Substitutions in a nanobody designed against the bacterial XisI protein

The starting design was a 123-residue nanobody (VHH), modelled against a largely helical surface of the bacterial protein XisI.

Target sequence: MDTLDGYRQVIRAVLNPYTQLAYANVDVRNLAAFDADTDQYVILSEGWNGQRHHHGCLIHIEIRNGKVWIQRDGTEDGIATELVAAGISETDIVLGFQEPSVRPHTGFAVA

Starting design: QLQLVESGGGLVQAGGSLRLSCTASGFSVLMGWFRQGPGKEREFVASIIVVTGKTYYADSVKGRFTISRDNAKNTLYLQMNSLKSEDTAVYYCAAGNAVILRLISRTSNYDYWGKGTRVTVSS

Folding the sequences together gives this model.
């Protein structure tokens, strides 16, 4: 198994538990949309808070140019920390939600 | 349904060594060992994130036990050195499809379980 195939499996294993989150006081659920052909790994949040429709992206990860790009991270503790703890190298993670001038100061890859 | 079969348990004197094996019928991203002593709950021993090789150990076994995996044989190992009477337990192989690292030592993070292999450490 090459390194990126291992990363794909870790990304799924780290993200899938978010589909099991229960939200108190609202009728909202998380859904996984994973596509290995395009390397897009998305957790969507959708539902209703009373009469207000809730729909948005909780987490968006993609593999691009051999690295794991975090394009959206709506988690409290940070999805990058979970990926590192699961064994994905910090030098293979890009915080894509940060502007490029900030990335050299994060401890992750710049691109 | 993932099947896990442990082997290698037995009687060993304190200070001795033993290697446990667990053969899995399929792939799992997280594998580990738990143990259950007489009258106790199952407790975490060690785990490995299969595809990255990242390992975790209970404090009580650090430096004495080593978890490893042979990917070609789909087999998980637990090398147990410097055994103590407190290590006497039934050892269970476990596997999971989710990696929730704050729960890595909790049984709820593991979906599949073997039937166990008994290790008895005599003084």
């Amino acid at each position: 198994m090459d390194t990126l195939d291992g990363y794909r499996q870790v990304i799924r294993a780290v993200l899938n538990p978010y589909t099991q989150l229960a939200y108190a006081n609202v009728d909202v659920r998380n859904l996984a949309a994973f596509d290995a052909d395009t390397d897009q790994y998305v957790i969507l949040s959708e539902g209703w808070n009373g009469q207000r429709h809730h729909h948005g992206c909780l987490i968006h990860i993609e593999i691009r140019n051999g690295k794991v790009w975090i394009q959206r991270d709506g988690t409290e503790d940070g999805i990058a920390t979970e990926l590192v703890a699961a064994g994905i190298s910090e030098t293979d993670i890009v915080l894509g939600f940060q502007e490029p001038s900030v990335r050299p100061h994060t401890g992750f890859a710049v691109a | 349904q993932l099947q896990l079969v442990e082997s290698g348990g037995g009687l060993v004197q304190a200070g001795g060594s033993l290697r446990l094996s667990c053969t899995a019928s399929g792939f799992s991203v997280l594998m580990g060992w738990f143990r259950q002593g007489p009258g106790k709950e199952r407790e975490f021993v060690a785990s490995i994130i299969v595809v990255t090789g990242k390992t975790y150990y209970a404090d009580s076994v650090k430096g004495r036990f080593t978890i490893s995996r042979d990917n070609a044989k789909n087999t998980l190992y637990l090398q147990m050195n410097s055994l103590k009477s407190e290590d006497t337990a039934v050892y269970y192989c476990a596997a999971g499809n989710a990696v929730i690292l704050r729960l890595i030592s909790r049984t709820s993070n593991y979906d599949y379980w073997g039937k166990g292999t008994r290790v008895t450490v005599s003084s």

Residues are numbered sequentially along each chain, not by an antibody scheme. The nanobody lay across two stretches of the target. On the first, binder Val51 touched target Met1, Gly6 and Gln9, binder Phe27 met target Gln9, binder Val29 and Val99 met target Ala13, and binder Ala98 and Ile100 rested on target Pro17. The second, target Ala85 to Gly87, was contacted by binder Ile49, Thr52, Tyr56, Val99 and Leu101.

All structures and outcomes were computed, with each verdict drawn from a score of the predicted interface and none from an experiment. Each candidate was made by substitution in the incumbent, the best binder design up to that point, and compared with it.

Ala98Asn replaced a small binder side chain lying against target Pro17. The candidate ranked higher and became the incumbent. Asn98 kept the proline contact, and binder Thr52 gained packing against target Ala86. The longer side chain may have adjusted how the nanobody sat, but its own contacts did not explain the gain.

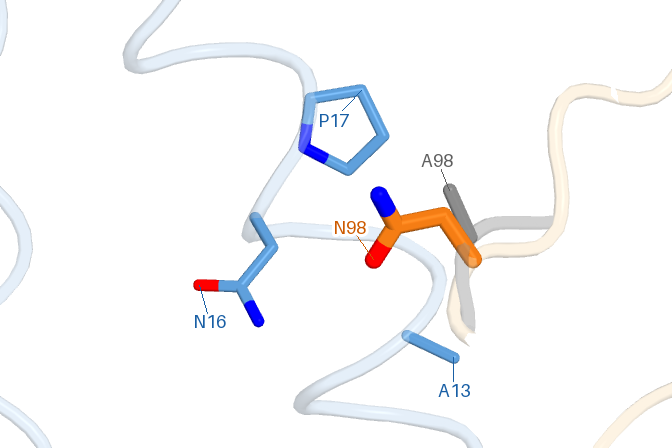
Ala98Asn beside target Ala13, Asn16 and Pro17, with the old side chain in gray, the new one in orange and target residues in blue. The close-ups each come from a single predicted structure, whose polar contacts are dashed; the description keeps to bonds found in a majority of the models.

Thr52Tyr put an aromatic ring where threonine had touched target Ala86 and Gly87 and hydrogen-bonded to the Ala86 backbone. It was predicted to diminish binding greatly and was dropped. The complex could not be modelled with confidence. Tyrosine was probably too long to reproduce the close approach of the threonine hydroxyl to the target backbone.

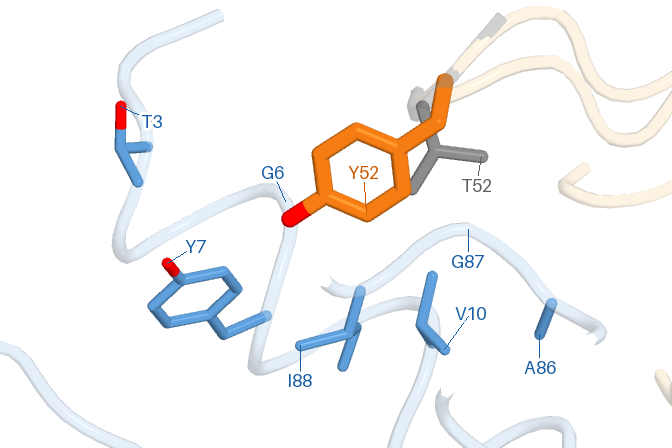
Thr52Tyr with nearby target residues, including Gly6, Tyr7, Val10, Ala86 and Gly87.

Phe27Leu removed a ring that, in the incumbent, rested against target Met1 and Gln9. This candidate was inferior by the score and was set aside. Leu27 made no lasting contact with the target. Binder Val51 picked up target Gln9, but binder Thr52 and Val99 lost their packing on target Ala86 and Ala13, respectively. Leucine likely lacked the reach of the ring.

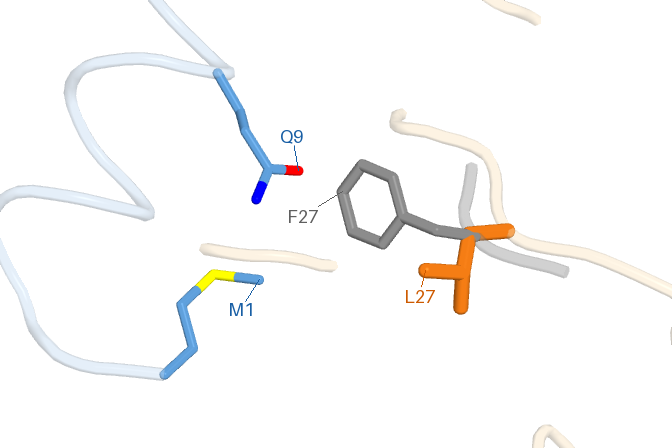
Phe27Leu shown with target Met1 and Gln9.

Phe27Tyr added a hydroxyl to the same ring beside target Met1 and Gln9. The substitution was computed to be unfavorable, so phenylalanine stayed. Tyr27 packed against target Gln9 and hydrogen-bonded to it, but no longer touched Met1. A polar group must shed water to form such a bond, and the return may have been too small to offset the lost nonpolar contact.

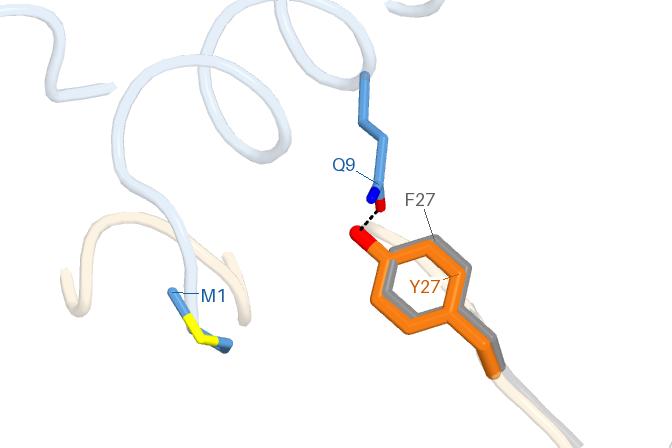
Phe27Tyr shown with target Met1 and Gln9.

The next candidate combined Phe27Leu, at the contact with target Met1 and Gln9, with Tyr56Leu, where tyrosine had hydrogen-bonded to the backbone of target Ala85. It ranked far lower and was discarded. No reliable binding arrangement emerged. Phe27Leu alone had cost less, which suggested that removing the tyrosine and its hydrogen bond added to the penalty.

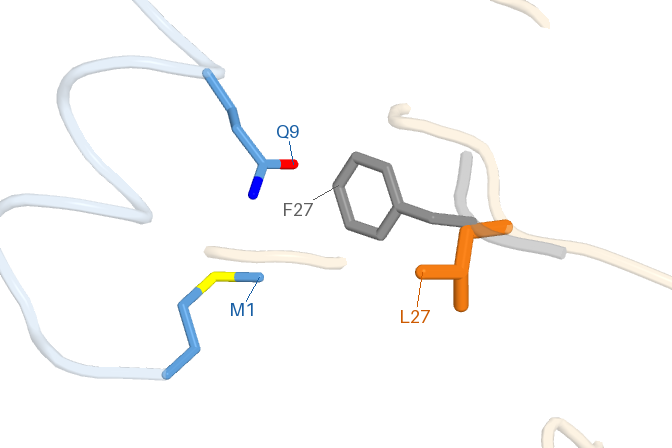
The Phe27Leu substitution of this pair, near target Met1 and Gln9.

Lys54Glu and Leu101Gln together altered binder residues that lay against target Ala86 and Ala85, respectively. The pair was expected to hurt severely and was not kept. The nanobody's placement became uncertain. A reversed charge or a new polar amide could each be a poor match for this alanine patch, but their effects could not be separated.

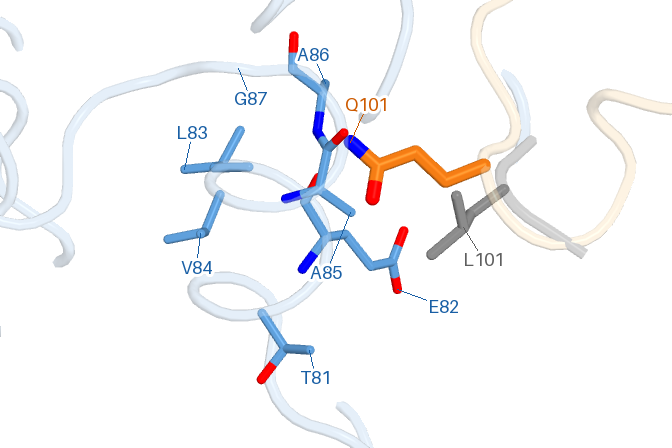
Leu101Gln, with the variant laid onto the earlier design's pose, beside target Thr81 through Gly87.

Val51Thr exchanged a methyl group for a hydroxyl on a side chain then touching target Met1 and Gly6. The candidate ranked lower, and valine was retained. Thr51 kept both contacts, added target Gln9 and hydrogen-bonded to the Gly6 backbone, while binder Thr52 lost its packing on target Ala86. The site appeared to favor a nonpolar side chain even when a hydrogen bond was available.

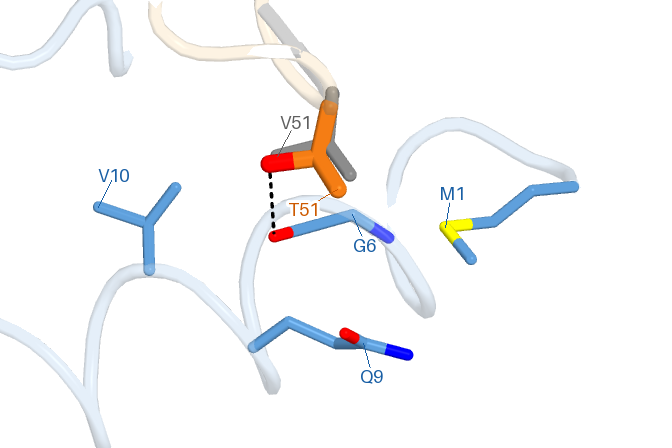
Val51Thr among target Met1, Gly6, Gln9 and Val10.

Thr52Leu placed a larger, nonpolar side chain where threonine had bonded to the backbone of target Ala86 and packed on Ala86 and Gly87. Predicted to diminish binding, it was rejected. Leu52 reached target Gly6, Tyr7, Val10, Gly87 and Ile88, but the hydrogen bond was gone. Broader packing apparently did not make up for that bond.

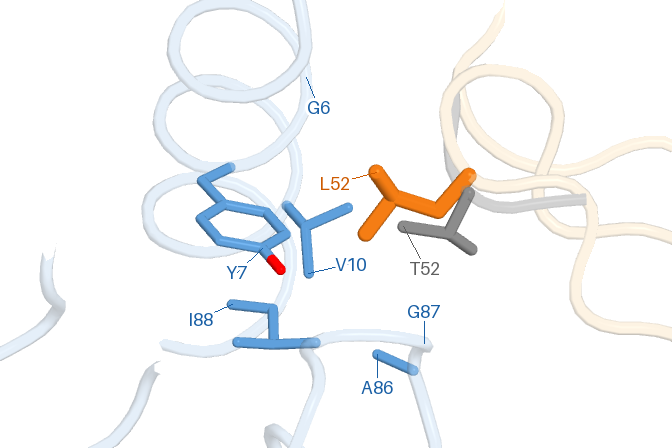
Thr52Leu with target Gly6, Tyr7, Val10 and Ala86 through Ile88.

Ile100Tyr changed a branched aliphatic residue resting on target Pro17. By the score it was far inferior, and the incumbent stood. The prediction gave no dependable pose from which to read contacts. Aromatic rings often stack well on proline, but here the larger, more polar side chain may not have fitted.

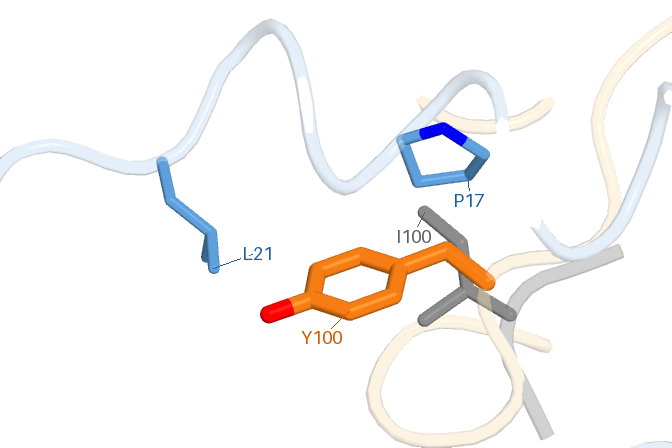
Ile100Tyr next to target Pro17 and Leu21.

Val99Ile and Leu101Ile were made together. The valine had packed on target Ala13 and shared a main-chain hydrogen bond with it, and the leucine had touched target Ala85. The pair was predicted to boost binding greatly and joined Asn98 in a new incumbent. Ile99 preserved the valine's interactions and also reached target Val14 and Ala86, while Ile101 covered both Ala85 and Ala86. Fuller nonpolar packing across the two target helices was the likely cause, though neither substitution could be credited alone.

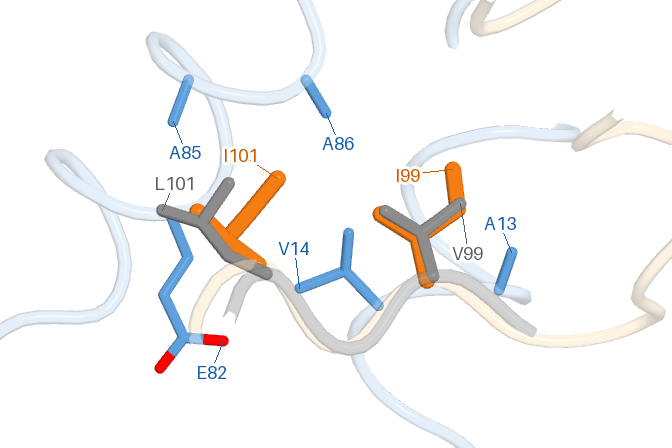
Val99Ile and Leu101Ile with target Ala13, Val14, Glu82, Ala85 and Ala86.

Asn97Thr altered a binder residue that only grazed target Ala13. The ranking was essentially unchanged, and asparagine was kept. Thr97 was just as marginal a contact, which suggested that this position contributed little to the interface.

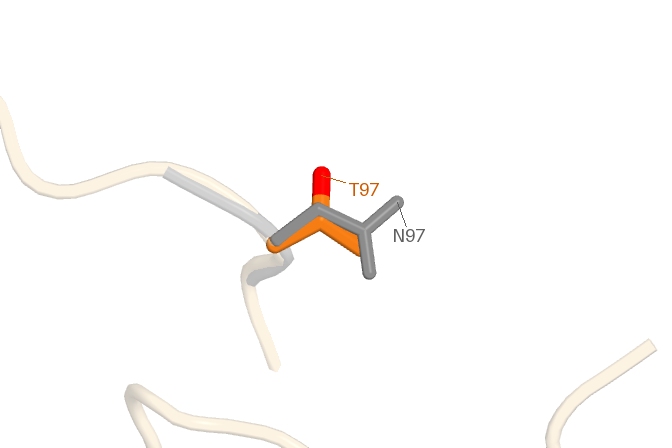
Asn97Thr, with no target residue close enough to be drawn.

Phe27Leu was then paired with Lys54Met. In this incumbent the phenylalanine only brushed target Met1 and Gln9, while the lysine lay along target Ala86 and Gly87. The combination was computed to be unfavorable and was dropped. Met54 kept the lysine's contacts, whereas Leu27 again had no stable partner. The earlier result for Phe27Leu made it a plausible cause, but Lys54Met was not tested alone.

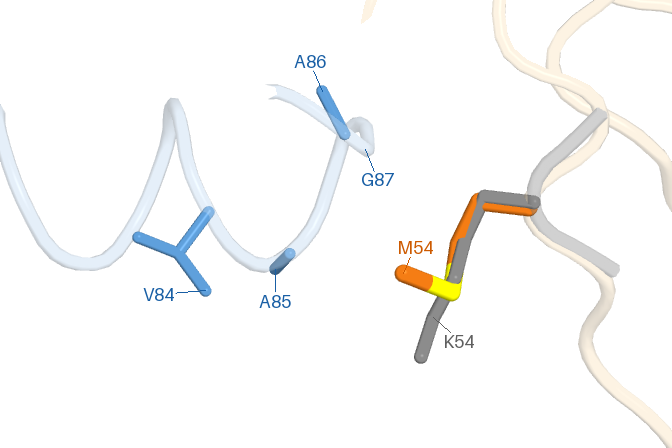
The Lys54Met substitution of this pair, beside target Val84 through Gly87.

Thr52Phe replaced the threonine that now touched target Gly87 and still bonded to the Ala86 backbone. It was expected to hurt and was not adopted. Phe52 spread over target Gly6, Tyr7, Val10 and Gly87 without the hydrogen bond. Binder Phe27 and Val51 gained packing on target Met1 and Val10, respectively, but binder Lys54 lost target Ala86 and Gly87. As with tyrosine and leucine, bulk seemed a poor exchange for a short hydrogen-bonding side chain.

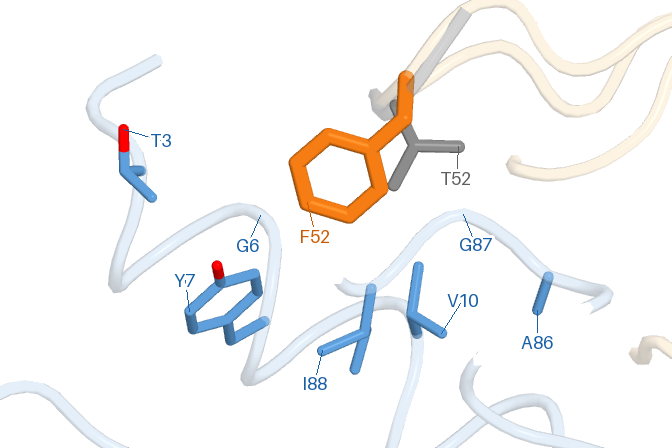
Thr52Phe with surrounding target residues, including Gly6, Tyr7, Val10, Ala86 and Gly87.

Tyr56Val shortened the side chain that hydrogen-bonded to the backbone of target Ala85. The candidate ranked lower, leaving tyrosine in place. Val56 made no consistent contact, and binder Ile99 lost its packing on target Ala86. Like the leucine tried here earlier, valine had neither the length nor the hydroxyl for that bond, which probably accounted for the decline.

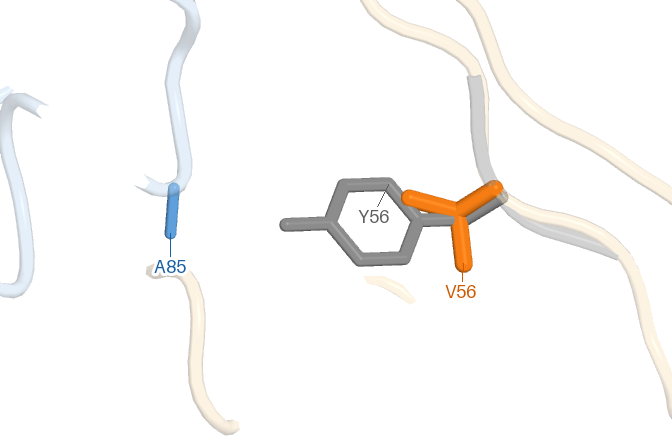
Tyr56Val shown with target Ala85.

Val51Pro introduced a cyclic residue where valine had touched target Met1 and Gly6. This candidate was superior by the score and became the incumbent. Pro51 sat against target Gly6, Gln9 and Val10. Binder Phe27 gained target Met1, binder Thr52 gained target Tyr7, and binder Ile99 traded target Ala86 for Val10. The compact nonpolar ring probably suited the shallow surface that glycine leaves on a helix, and it may also have stiffened the binder loop.

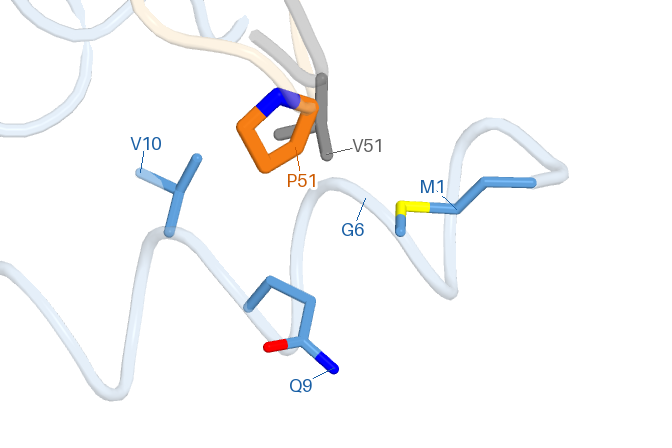
Val51Pro among target Met1, Gly6, Gln9 and Val10.

Lys54Gln removed the charge from a side chain lying against target Ala86 and Gly87. The effect was computed to be about neutral, and lysine remained. Gln54 made the same contacts, suggesting that packing by the side chain's stem mattered more than a positive tip.

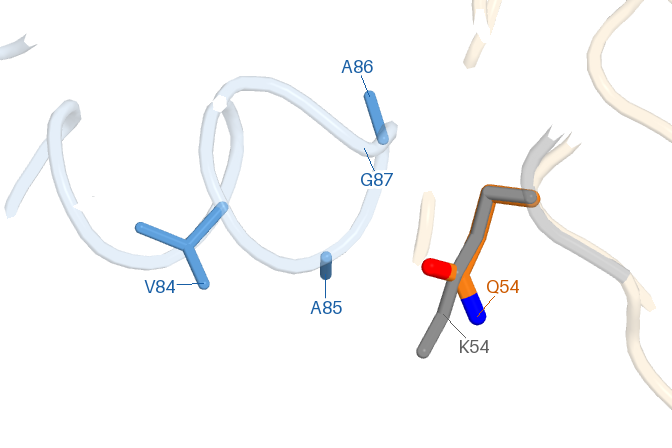
Lys54Gln beside target Val84, Ala85, Ala86 and Gly87.

Asn98Asp put a negative charge on the binder residue next to target Pro17. The candidate ranked about level with the incumbent and did not replace it. Asp98 retained the proline contact and added a hydrogen bond to target Asn16. Competition from water may have left that bond with little net value.

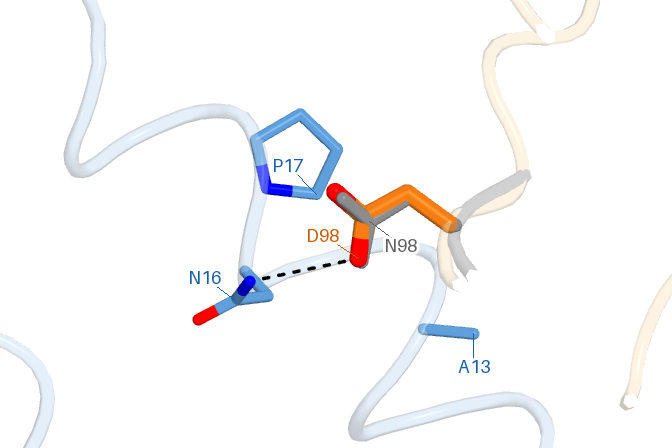
Asn98Asp beside target Ala13, Asn16 and Pro17.

Lys54Asn and Ile100Met changed the lysine on target Ala86 and Gly87 together with the isoleucine on target Pro17. The pair was predicted to diminish binding and was not carried forward. Both new residues kept those contacts, and Asn54 hydrogen-bonded to the backbone of target Ala85. Binder Ile101 gained target Glu82, and binder Arg102 formed a salt bridge with target Asp77. However, binder Thr52 lost target Tyr7, and binder Ile99 lost target Val10 and Val14. The nonpolar packing given up on the first helix may have outweighed the additions, though neither substitution was isolated.

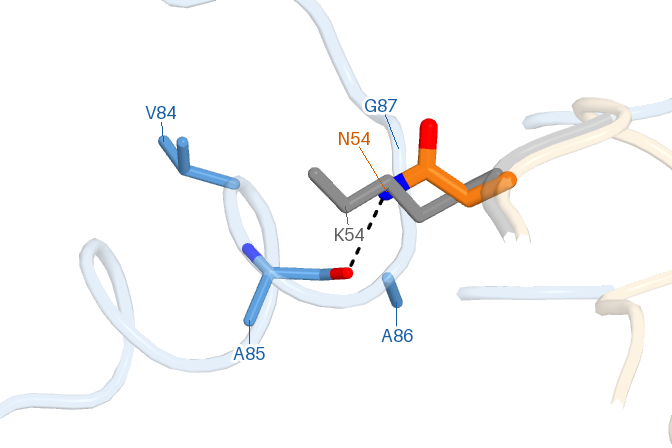
The Lys54Asn substitution of this pair, beside target Val84 through Gly87.

The best design overall carried Val51Pro, Ala98Asn, Val99Ile and Leu101Ile. It ranked far higher than the starting design, and its interface was predicted with confidence.

Final design: QLQLVESGGGLVQAGGSLRLSCTASGFSVLMGWFRQGPGKEREFVASIIVPTGKTYYADSVKGRFTISRDNAKNTLYLQMNSLKSEDTAVYYCAAGNNIIIRLISRTSNYDYWGKGTRVTVSS

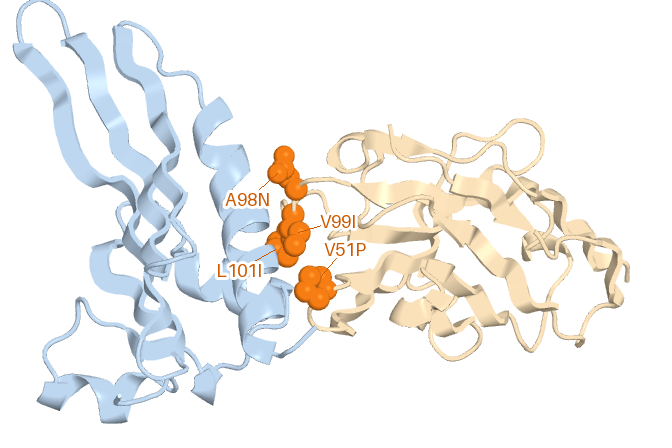
The whole final complex, with the target in pale blue, the binder in pale orange and the side chains that differ from the start as orange spheres.

Taken together, the predictions favored compact nonpolar side chains against the target's helices. Proline was preferred at binder position 51, over target Gly6, Gln9 and Val10. Isoleucines at binder positions 99 and 101, tested as a pair, covered target Val10, Ala13, Val14, Ala85 and Ala86, with position 99 also holding a main-chain hydrogen bond to Ala13. Target Pro17 was best served by binder Ile100 with asparagine or aspartate at 98, and target Met1 and Gln9 by binder Phe27. The polar side chains most worth preserving were binder Thr52 and Tyr56, which bonded to the backbone of target Ala86 and Ala85. Binder position 97 tolerated threonine, and position 54 glutamine.

The predictions disfavored larger residues at binder position 52, aliphatic ones at 56, tyrosine at 100, threonine at 51, leucine or tyrosine at 27, and the combination of Glu54 with Gln101. Candidates that added a hydrogen bond or salt bridge ranked no higher than their incumbents, so the favored approach was to keep the existing bonds to the target backbone and improve the nonpolar fit around them.